A nanobody against a Thermus YceI-like protein

The target is a lipid/polyisoprenoid-binding YceI-like domain-containing protein from Thermus: MRALWVWMAVFSTLALAQTFEVASGEARYRVREELLGVGVADAVGATKAVTGRVVLKGPEAQGEFVVDLRELRSDQARRDNYLRQNTLQTDRFPTATFRPKRVEGLPNPLPRQGRYPVRVVGDLTLRDVTQEVVWEGEAVFGEEVRVSLKTEFPFERFRLVQPRVPVVLGVENRIRLEVELTLRRL

The starting binder is a nanobody: QVQLQESGGGLVQPGGSLRLSCTASESIFRHGDMGWYRQISGKERELVARISKDGSKTDYSDSVKGRFTITRDNTKNTVYLQMNSLKRGDTAVYYCNARLDSPIYTIQIWGQGTQVTVSS

Folding the sequences together gives this model.
Amino acid sequence: MRALWVWMAVFSTLALAQTFEVASGEARYRVREELLGVGVADAVGATKAVTGRVVLKGPEAQGEFVVDLRELRSDQARRDNYLRQNTLQTDRFPTATFRPKRVEGLPNPLPRQGRYPVRVVGDLTLRDVTQEVVWEGEAVFGEEVRVSLKTEFPFERFRLVQPRVPVVLGVENRIRLEVELTLRRL
Amino acid sequence: QVQLQESGGGLVQPGGSLRLSCTASESIFRHGDMGWYRQISGKERELVARISKDGSKTDYSDSVKGRFTITRDNTKNTVYLQMNSLKRGDTAVYYCNARLDSPIYTIQIWGQGTQVTVSS
Repeated sequence: MRALWVWMAVFSTLALAQTFEVASGEARYRVREELLGVGVADAVGATKAVTGRVVLKGPEAQGEFVVDLRELRSDQARRDNYLRQNTLQTDRFPTATFRPKRVEGLPNPLPRQGRYPVRVVGDLTLRDVTQEVVWEGEAVFGEEVRVSLKTEFPFERFRLVQPRVPVVLGVENRIRLEVELTLRRL
Repeated sequence: QVQLQESGGGLVQPGGSLRLSCTASESIFRHGDMGWYRQISGKERELVARISKDGSKTDYSDSVKGRFTITRDNTKNTVYLQMNSLKRGDTAVYYCNARLDSPIYTIQIWGQGTQVTVSS
């Protein structure tokens, strides 16, 4: 009787997995620069072309999120073309992918409601480079789950080249990525 | 921090002449196509004349062709608009403009404007 209960307790606490799917989302890049005639400003581009799915089992995560980089848009069509052709080479590498490995800061079992600070650890692939990144932000549980996450890194971490063009006087060596997702339970 | 400075506006009789000047910083002037726009009261701002950064190409609106001449003096970082045979319809606020193009950006910088009034 004691051995059976131990097995049932261990099985019950470890076995529950829940799948979440992107219902909608937005992914953004943000880079600070100094421009001739303008001063310091953020270059910001965004897309809603975010899809994916994750299975959570306690803090362990398995799945994939995909962003279509060809759909990135900013306030400058020339920047968008430059990024597609030079920086990201989206003809060869049309997507960014993120494979989560762990989610920290959530209750186990997962909550039905509430606001929780979270850290998401996983592998980000940009072009032909894969690096582990840590996303920090917040998850809000309700009928759906809303997630707001940020991460940052220098250009060279993904072998990205800072643009050196007229008008751009300087570029901060810090790429900030921001993502906001609405996830549905499956 | 970076400015376009216009001068030379004023009151003139029909058929008269004025010369507008616009001085820019060296960095703006070296990288910029320079131009003049005007805003006639009650209308949208419209192109008057434009000159490329290397001086090889000029463009004029049809309403001013043959009467206005745009030139640039790279030693003074100054663009000029010589306005001849002025008409009452030329009455407007005239704005200097610099257009900075690069592979990543198109940026326009505007002056404060100078009033030109053609009246008897």

The target site brings together Glu33, Leu35 and Val38 on strands, Leu36, Gly37 and Gln76 in loops, Arg78, Arg79 and Tyr82 in helices, and a loop running from Pro163 to Val168. Numbering is sequential along each chain, without an antibody scheme. All structures and binding effects here, however plausible, are computed and have not been measured. Each step is compared with the baseline, the best design so far. Initially that is the starting nanobody, which cannot be placed reliably on the target.

The S102F + T106N variant is set against the baseline, and its predicted binding is inferior. These CDR3 substitutions replace small hydroxyl side chains with an aromatic ring and an amide. Neither design settles into a dependable pose, so contacts offer no explanation.

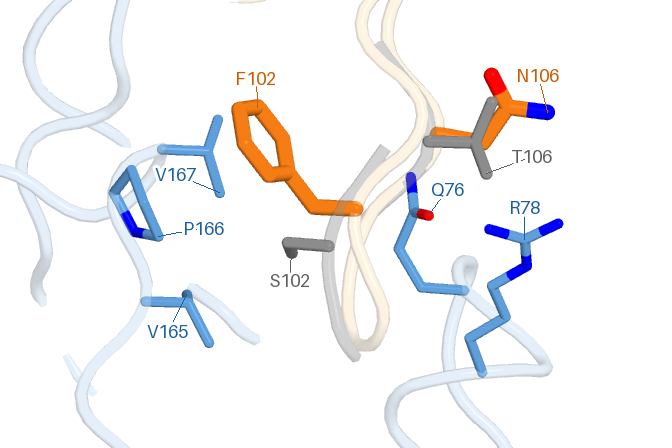
S102F + T106N near target Gln76, Arg78 and Pro166, with old side chains gray, new ones orange and target residues blue. Here and below, any dashes link polar atoms that lie close in one sampled model; some don't hold up in repeat predictions, and the text doesn't count them.

Next comes I28F + S102F, and modelled binding worsens. CDR1 and CDR3 each gain a ring, but placement stays uncertain. Both variants with binder Phe102 lose ground, though neither tests it alone.

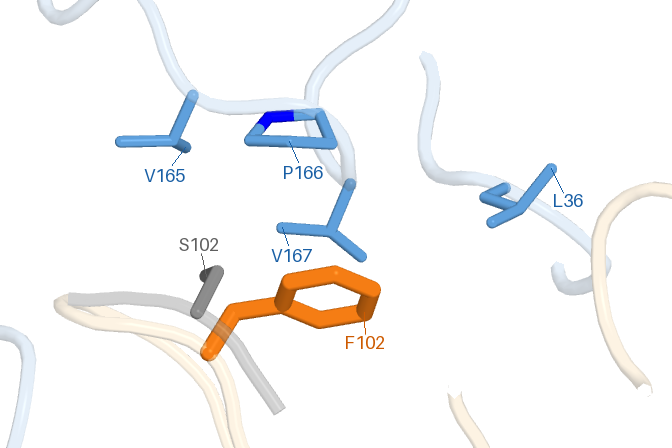
S102F with target Leu36, Val165, Pro166 and Val167.

The predicted effect of L100P + Y105L is negative. Proline constrains the CDR3 backbone, while leucine removes an aromatic ring and its hydroxyl. Without a reliable pose, either could be responsible.

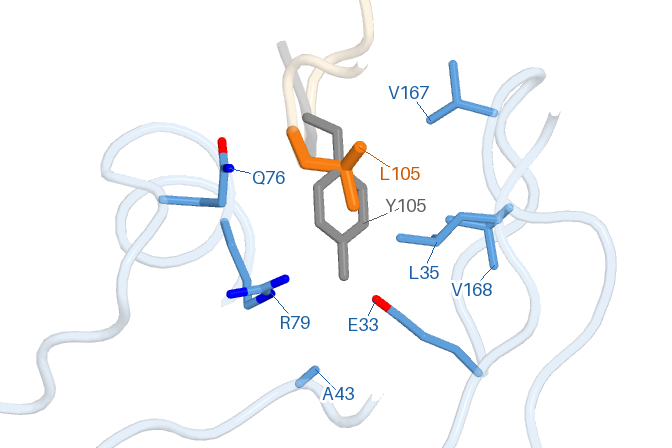
Y105L with target Glu33, Leu35, Arg79 and Val168.

With T106V + I107G, computed target engagement is comparable to the baseline. Losing a hydroxyl and an entire hydrophobic side chain from CDR3 leaves the pose unresolved, and the pair is not kept.

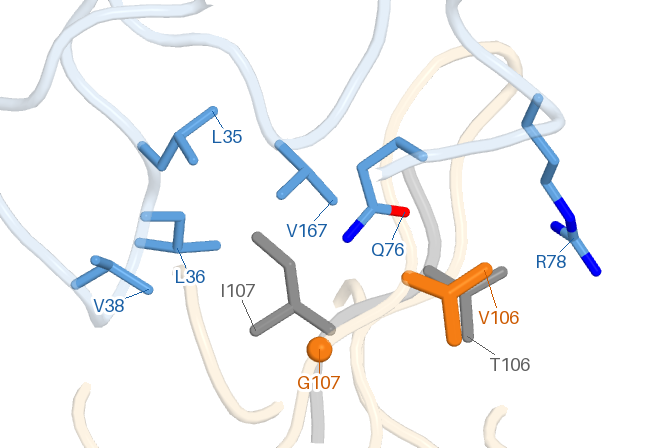
T106V + I107G with target Leu36, Val38, Gln76 and Arg78.

Against the target, I104E + Y105E is predicted to perform worse than the baseline. Two large, mostly nonpolar CDR3 side chains become acids. Despite the site's arginines, this added negative charge yields no defined interface.

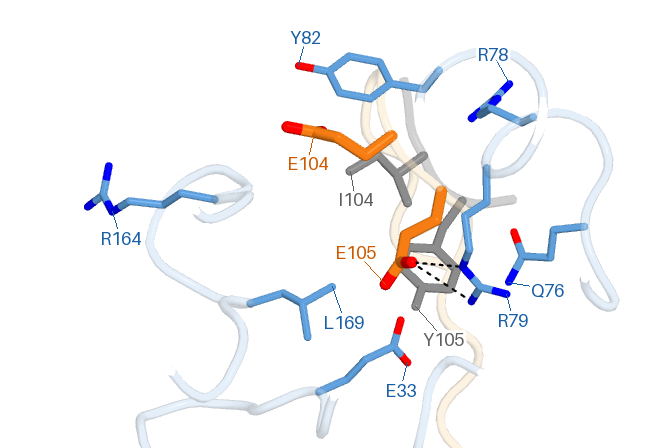
I104E + Y105E with target Glu33, Arg78, Arg79 and Tyr82.

Following L100E + I107F, the target is expected to be bound less well. CDR3 trades aliphatic side chains for an acid and a ring, again without trustworthy contacts to interpret.

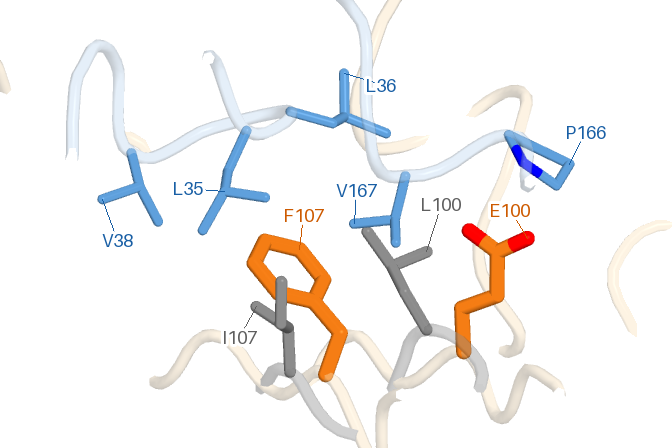
L100E + I107F with target Leu35, Leu36, Val38 and Val167.

Set against the baseline, Y105P + T106K is inferior in predicted binding. It restricts the loop and adds positive charge, and the nanobody remains unplaced. The baseline is still the starting sequence.

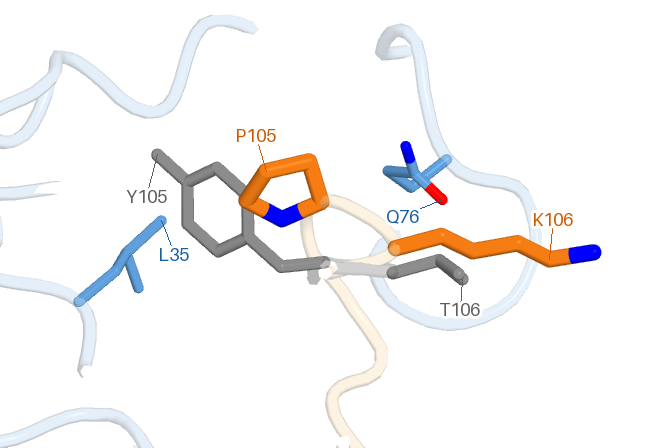
Y105P + T106K near target Leu35 and Gln76, with the old binder laid onto the new pose.

For D101S + P103I, modelled binding holds. Removing an acid and releasing a proline's constraint on CDR3 does not settle the pose, and neither substitution is carried forward.

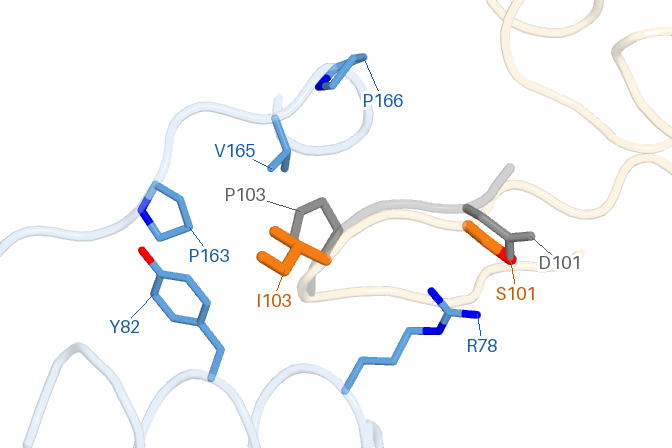
D101S + P103I with target Arg78, Tyr82, Pro163 and Val165.

The effect of D101V + T106D on predicted binding is positive, and a defined pose emerges. Binder Val101 rests against target Arg78, plausibly using the nonpolar stem of the arginine. Binder Asp106 hydrogen-bonds to target Gln76 through its own backbone, so that bond does not establish a need for the acid. The substitutions cannot be credited separately, and both enter the baseline.

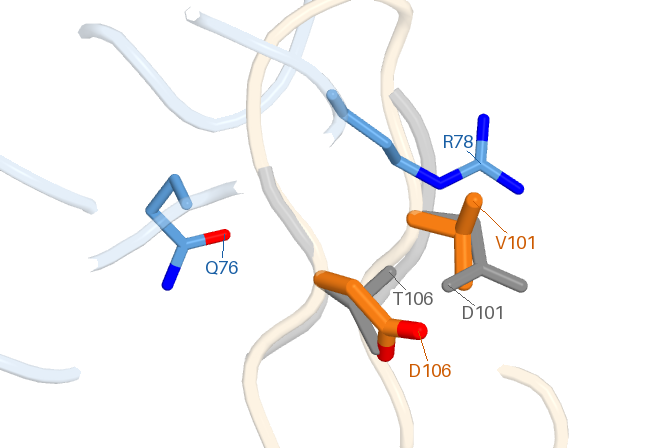
D101V + T106D with target Gln76 and Arg78.

With L100W + V101L, computed engagement is greatly reduced. In the baseline, binder Leu100 lies against target Leu36, and Val101 against target Arg78. Enlarging both leaves no reliable pose, which suggests that at least one has little room to spare.

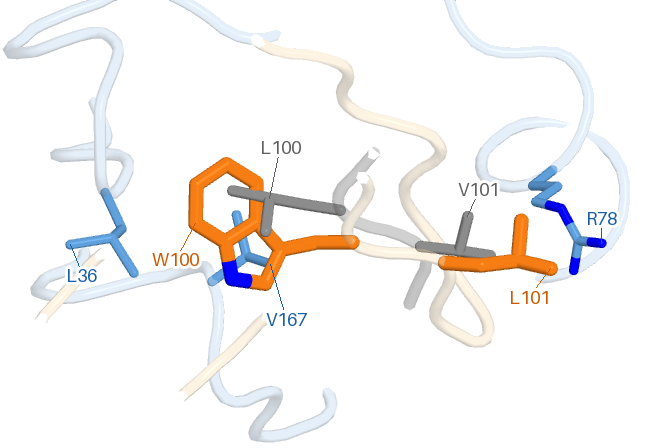
L100W + V101L with target Leu36, Arg78 and Val167.

H31L + I104M is predicted to perform far better than the baseline. In CDR1, His31 lay against target Pro166, whereas Leu31 only grazes target Leu36. In CDR3, Met104 keeps what Ile104 had: a main-chain hydrogen bond with target Arg79 and packing against Arg79, Tyr82, Pro163 and Val165. Elsewhere, binder Leu100 gains target Val167, while binder Ser102 and Ile107 lose their packing on target Val165 and Val38, respectively. Flexible, unbranched methionine may fit its largely nonpolar surroundings more comfortably, but the contacts do not explain so large a gain or assign it to either substitution. Both are kept.

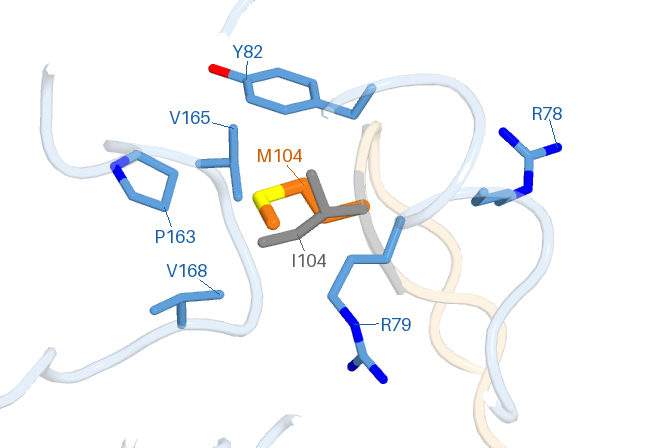
I104M with target Arg79, Tyr82, Pro163 and Val165.

Following L100F + Y105Q, the target is expected to be bound far less well. Baseline Leu100 contacts target Leu36 and Val167. Binder Tyr105 hydrogen-bonds to target Glu33 and Arg79 while nestling against Glu33, Leu35, Gln76, Val167 and Val168. The variant has no dependable pose. Glutamine can form hydrogen bonds but lacks the ring's broad surface, a likely cost, although the bulkier Phe100 may also contribute.

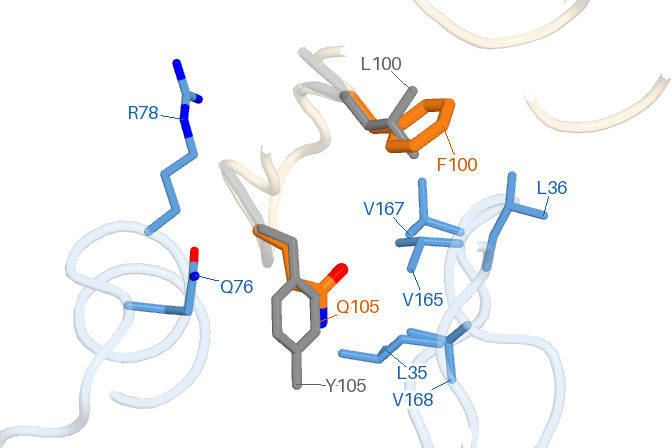
L100F + Y105Q with target Leu35, Leu36, Gln76 and Val167.

The P103D + I107V variant, compared with the baseline, has inferior predicted binding. Binder Pro103 sits against target Tyr82 and Val165, and Asp103 retains only Tyr82. Binder Ile107 merely brushes target Leu36, Val38, Gln76 and Val167, and valine brushes just the latter two. Binder Tyr105 gains packing against target Arg79, but the pair is dropped. Replacing a rigid, nonpolar ring with a charge beside a hydrophobic patch seems the likelier cost, since position 107 is peripheral.

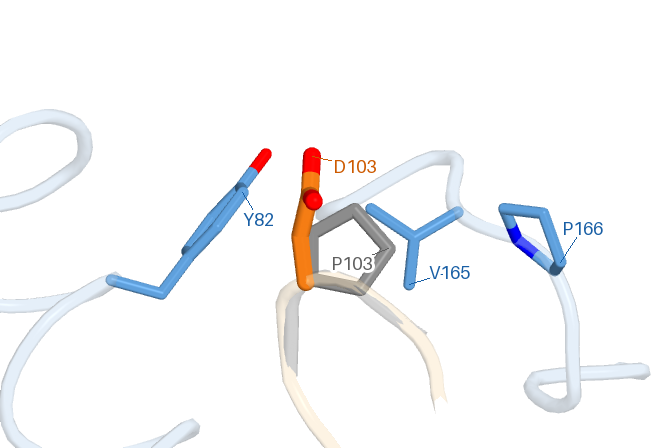
P103D with target Tyr82, Val165 and Pro166.

For P103Y + Y105W, modelled binding worsens sharply. Binder Pro103's packing on target Tyr82 and Val165 and Tyr105's hydrogen-bond network give way to an uncertain pose. Both replacements are larger, and tryptophan lacks the phenolic hydroxyl, so crowding or lost hydrogen bonding could be at fault.

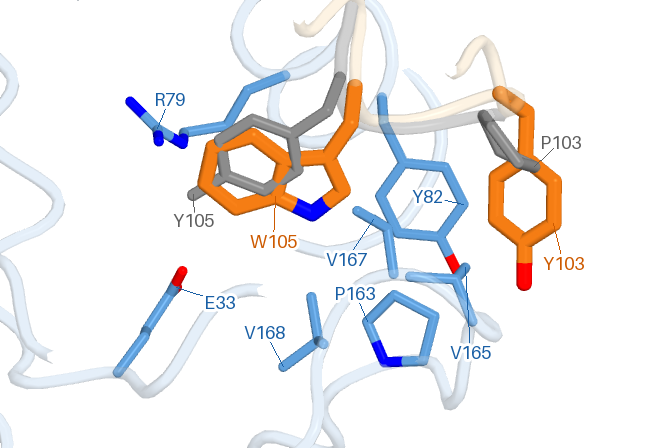
P103Y + Y105W with target Glu33, Arg79, Tyr82 and Val165.

The predicted effect of S27A + S102D is strongly positive. In CDR1, Ala27 lies against target Leu36 as serine did, now without a hydroxyl beside that nonpolar side chain. Binder Ser102 hydrogen-bonded to the backbone of target Pro166 and packed against Pro166 and Val167. Asp102 bonds instead to the backbone of Val167, extends the packing to Val165, and uses its own backbone to hydrogen-bond to target Arg78. Binder Leu100 loses its contact with target Val167. Bridging the target's helix and loop may explain the gain, though Ala27 could share in it. Both are kept.

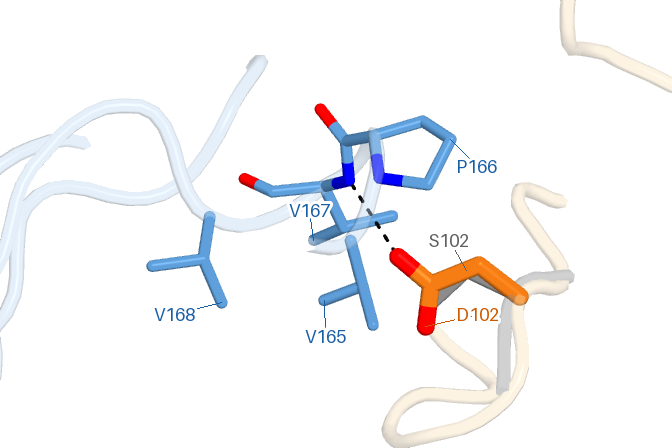
S102D with target Val165, Pro166, Val167 and Val168.

The best design carries S27A + H31L + D101V + S102D + I104M + T106D, and has a confidently modelled interface and far better predicted binding than the start: QVQLQESGGGLVQPGGSLRLSCTASEAIFRLGDMGWYRQISGKERELVARISKDGSKTDYSDSVKGRFTITRDNTKNTVYLQMNSLKRGDTAVYYCNARLVDPMYDIQIWGQGTQVTVSS

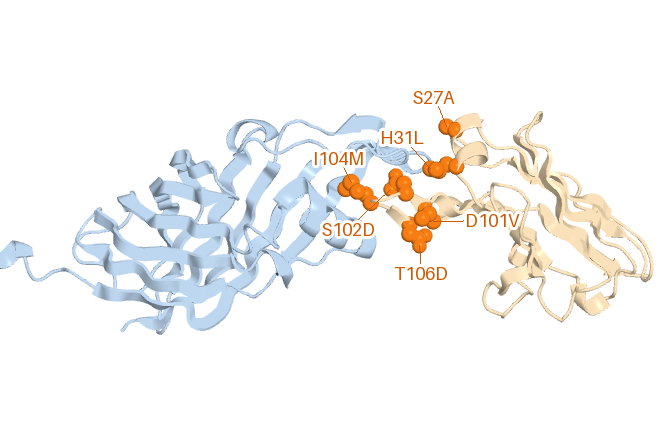
The whole final complex, with the target pale blue, the binder pale orange and side chains that differ from the start as orange spheres.

The predictions favor an interface carried by CDR3 positions 100 to 106, with the caution that every substitution was tested in a pair. They favor moderate aliphatic side chains at 100 and 101 against target Leu36 and Arg78, and a small hydrogen-bonding residue at 102, best as aspartate, against the backbone around target Val167. Binder Pro103 and Met104 cover the patch at target Tyr82 and Val165, Tyr105 combines ring packing with hydrogen bonds to target Glu33 and Arg79, and the backbone of Asp106 meets target Gln76. At the edges, nonpolar Ala27 and Ile28 contact target Leu36, Leu31 now rests on target Pro166, and binder Ile109 and framework Gln3 lie against target Gly37.

The predictions argue against aromatic bulk at binder positions 100, 102 and 103, acids at 100 and 103 to 105, and replacing Tyr105, since every variant that did any of these fared worse.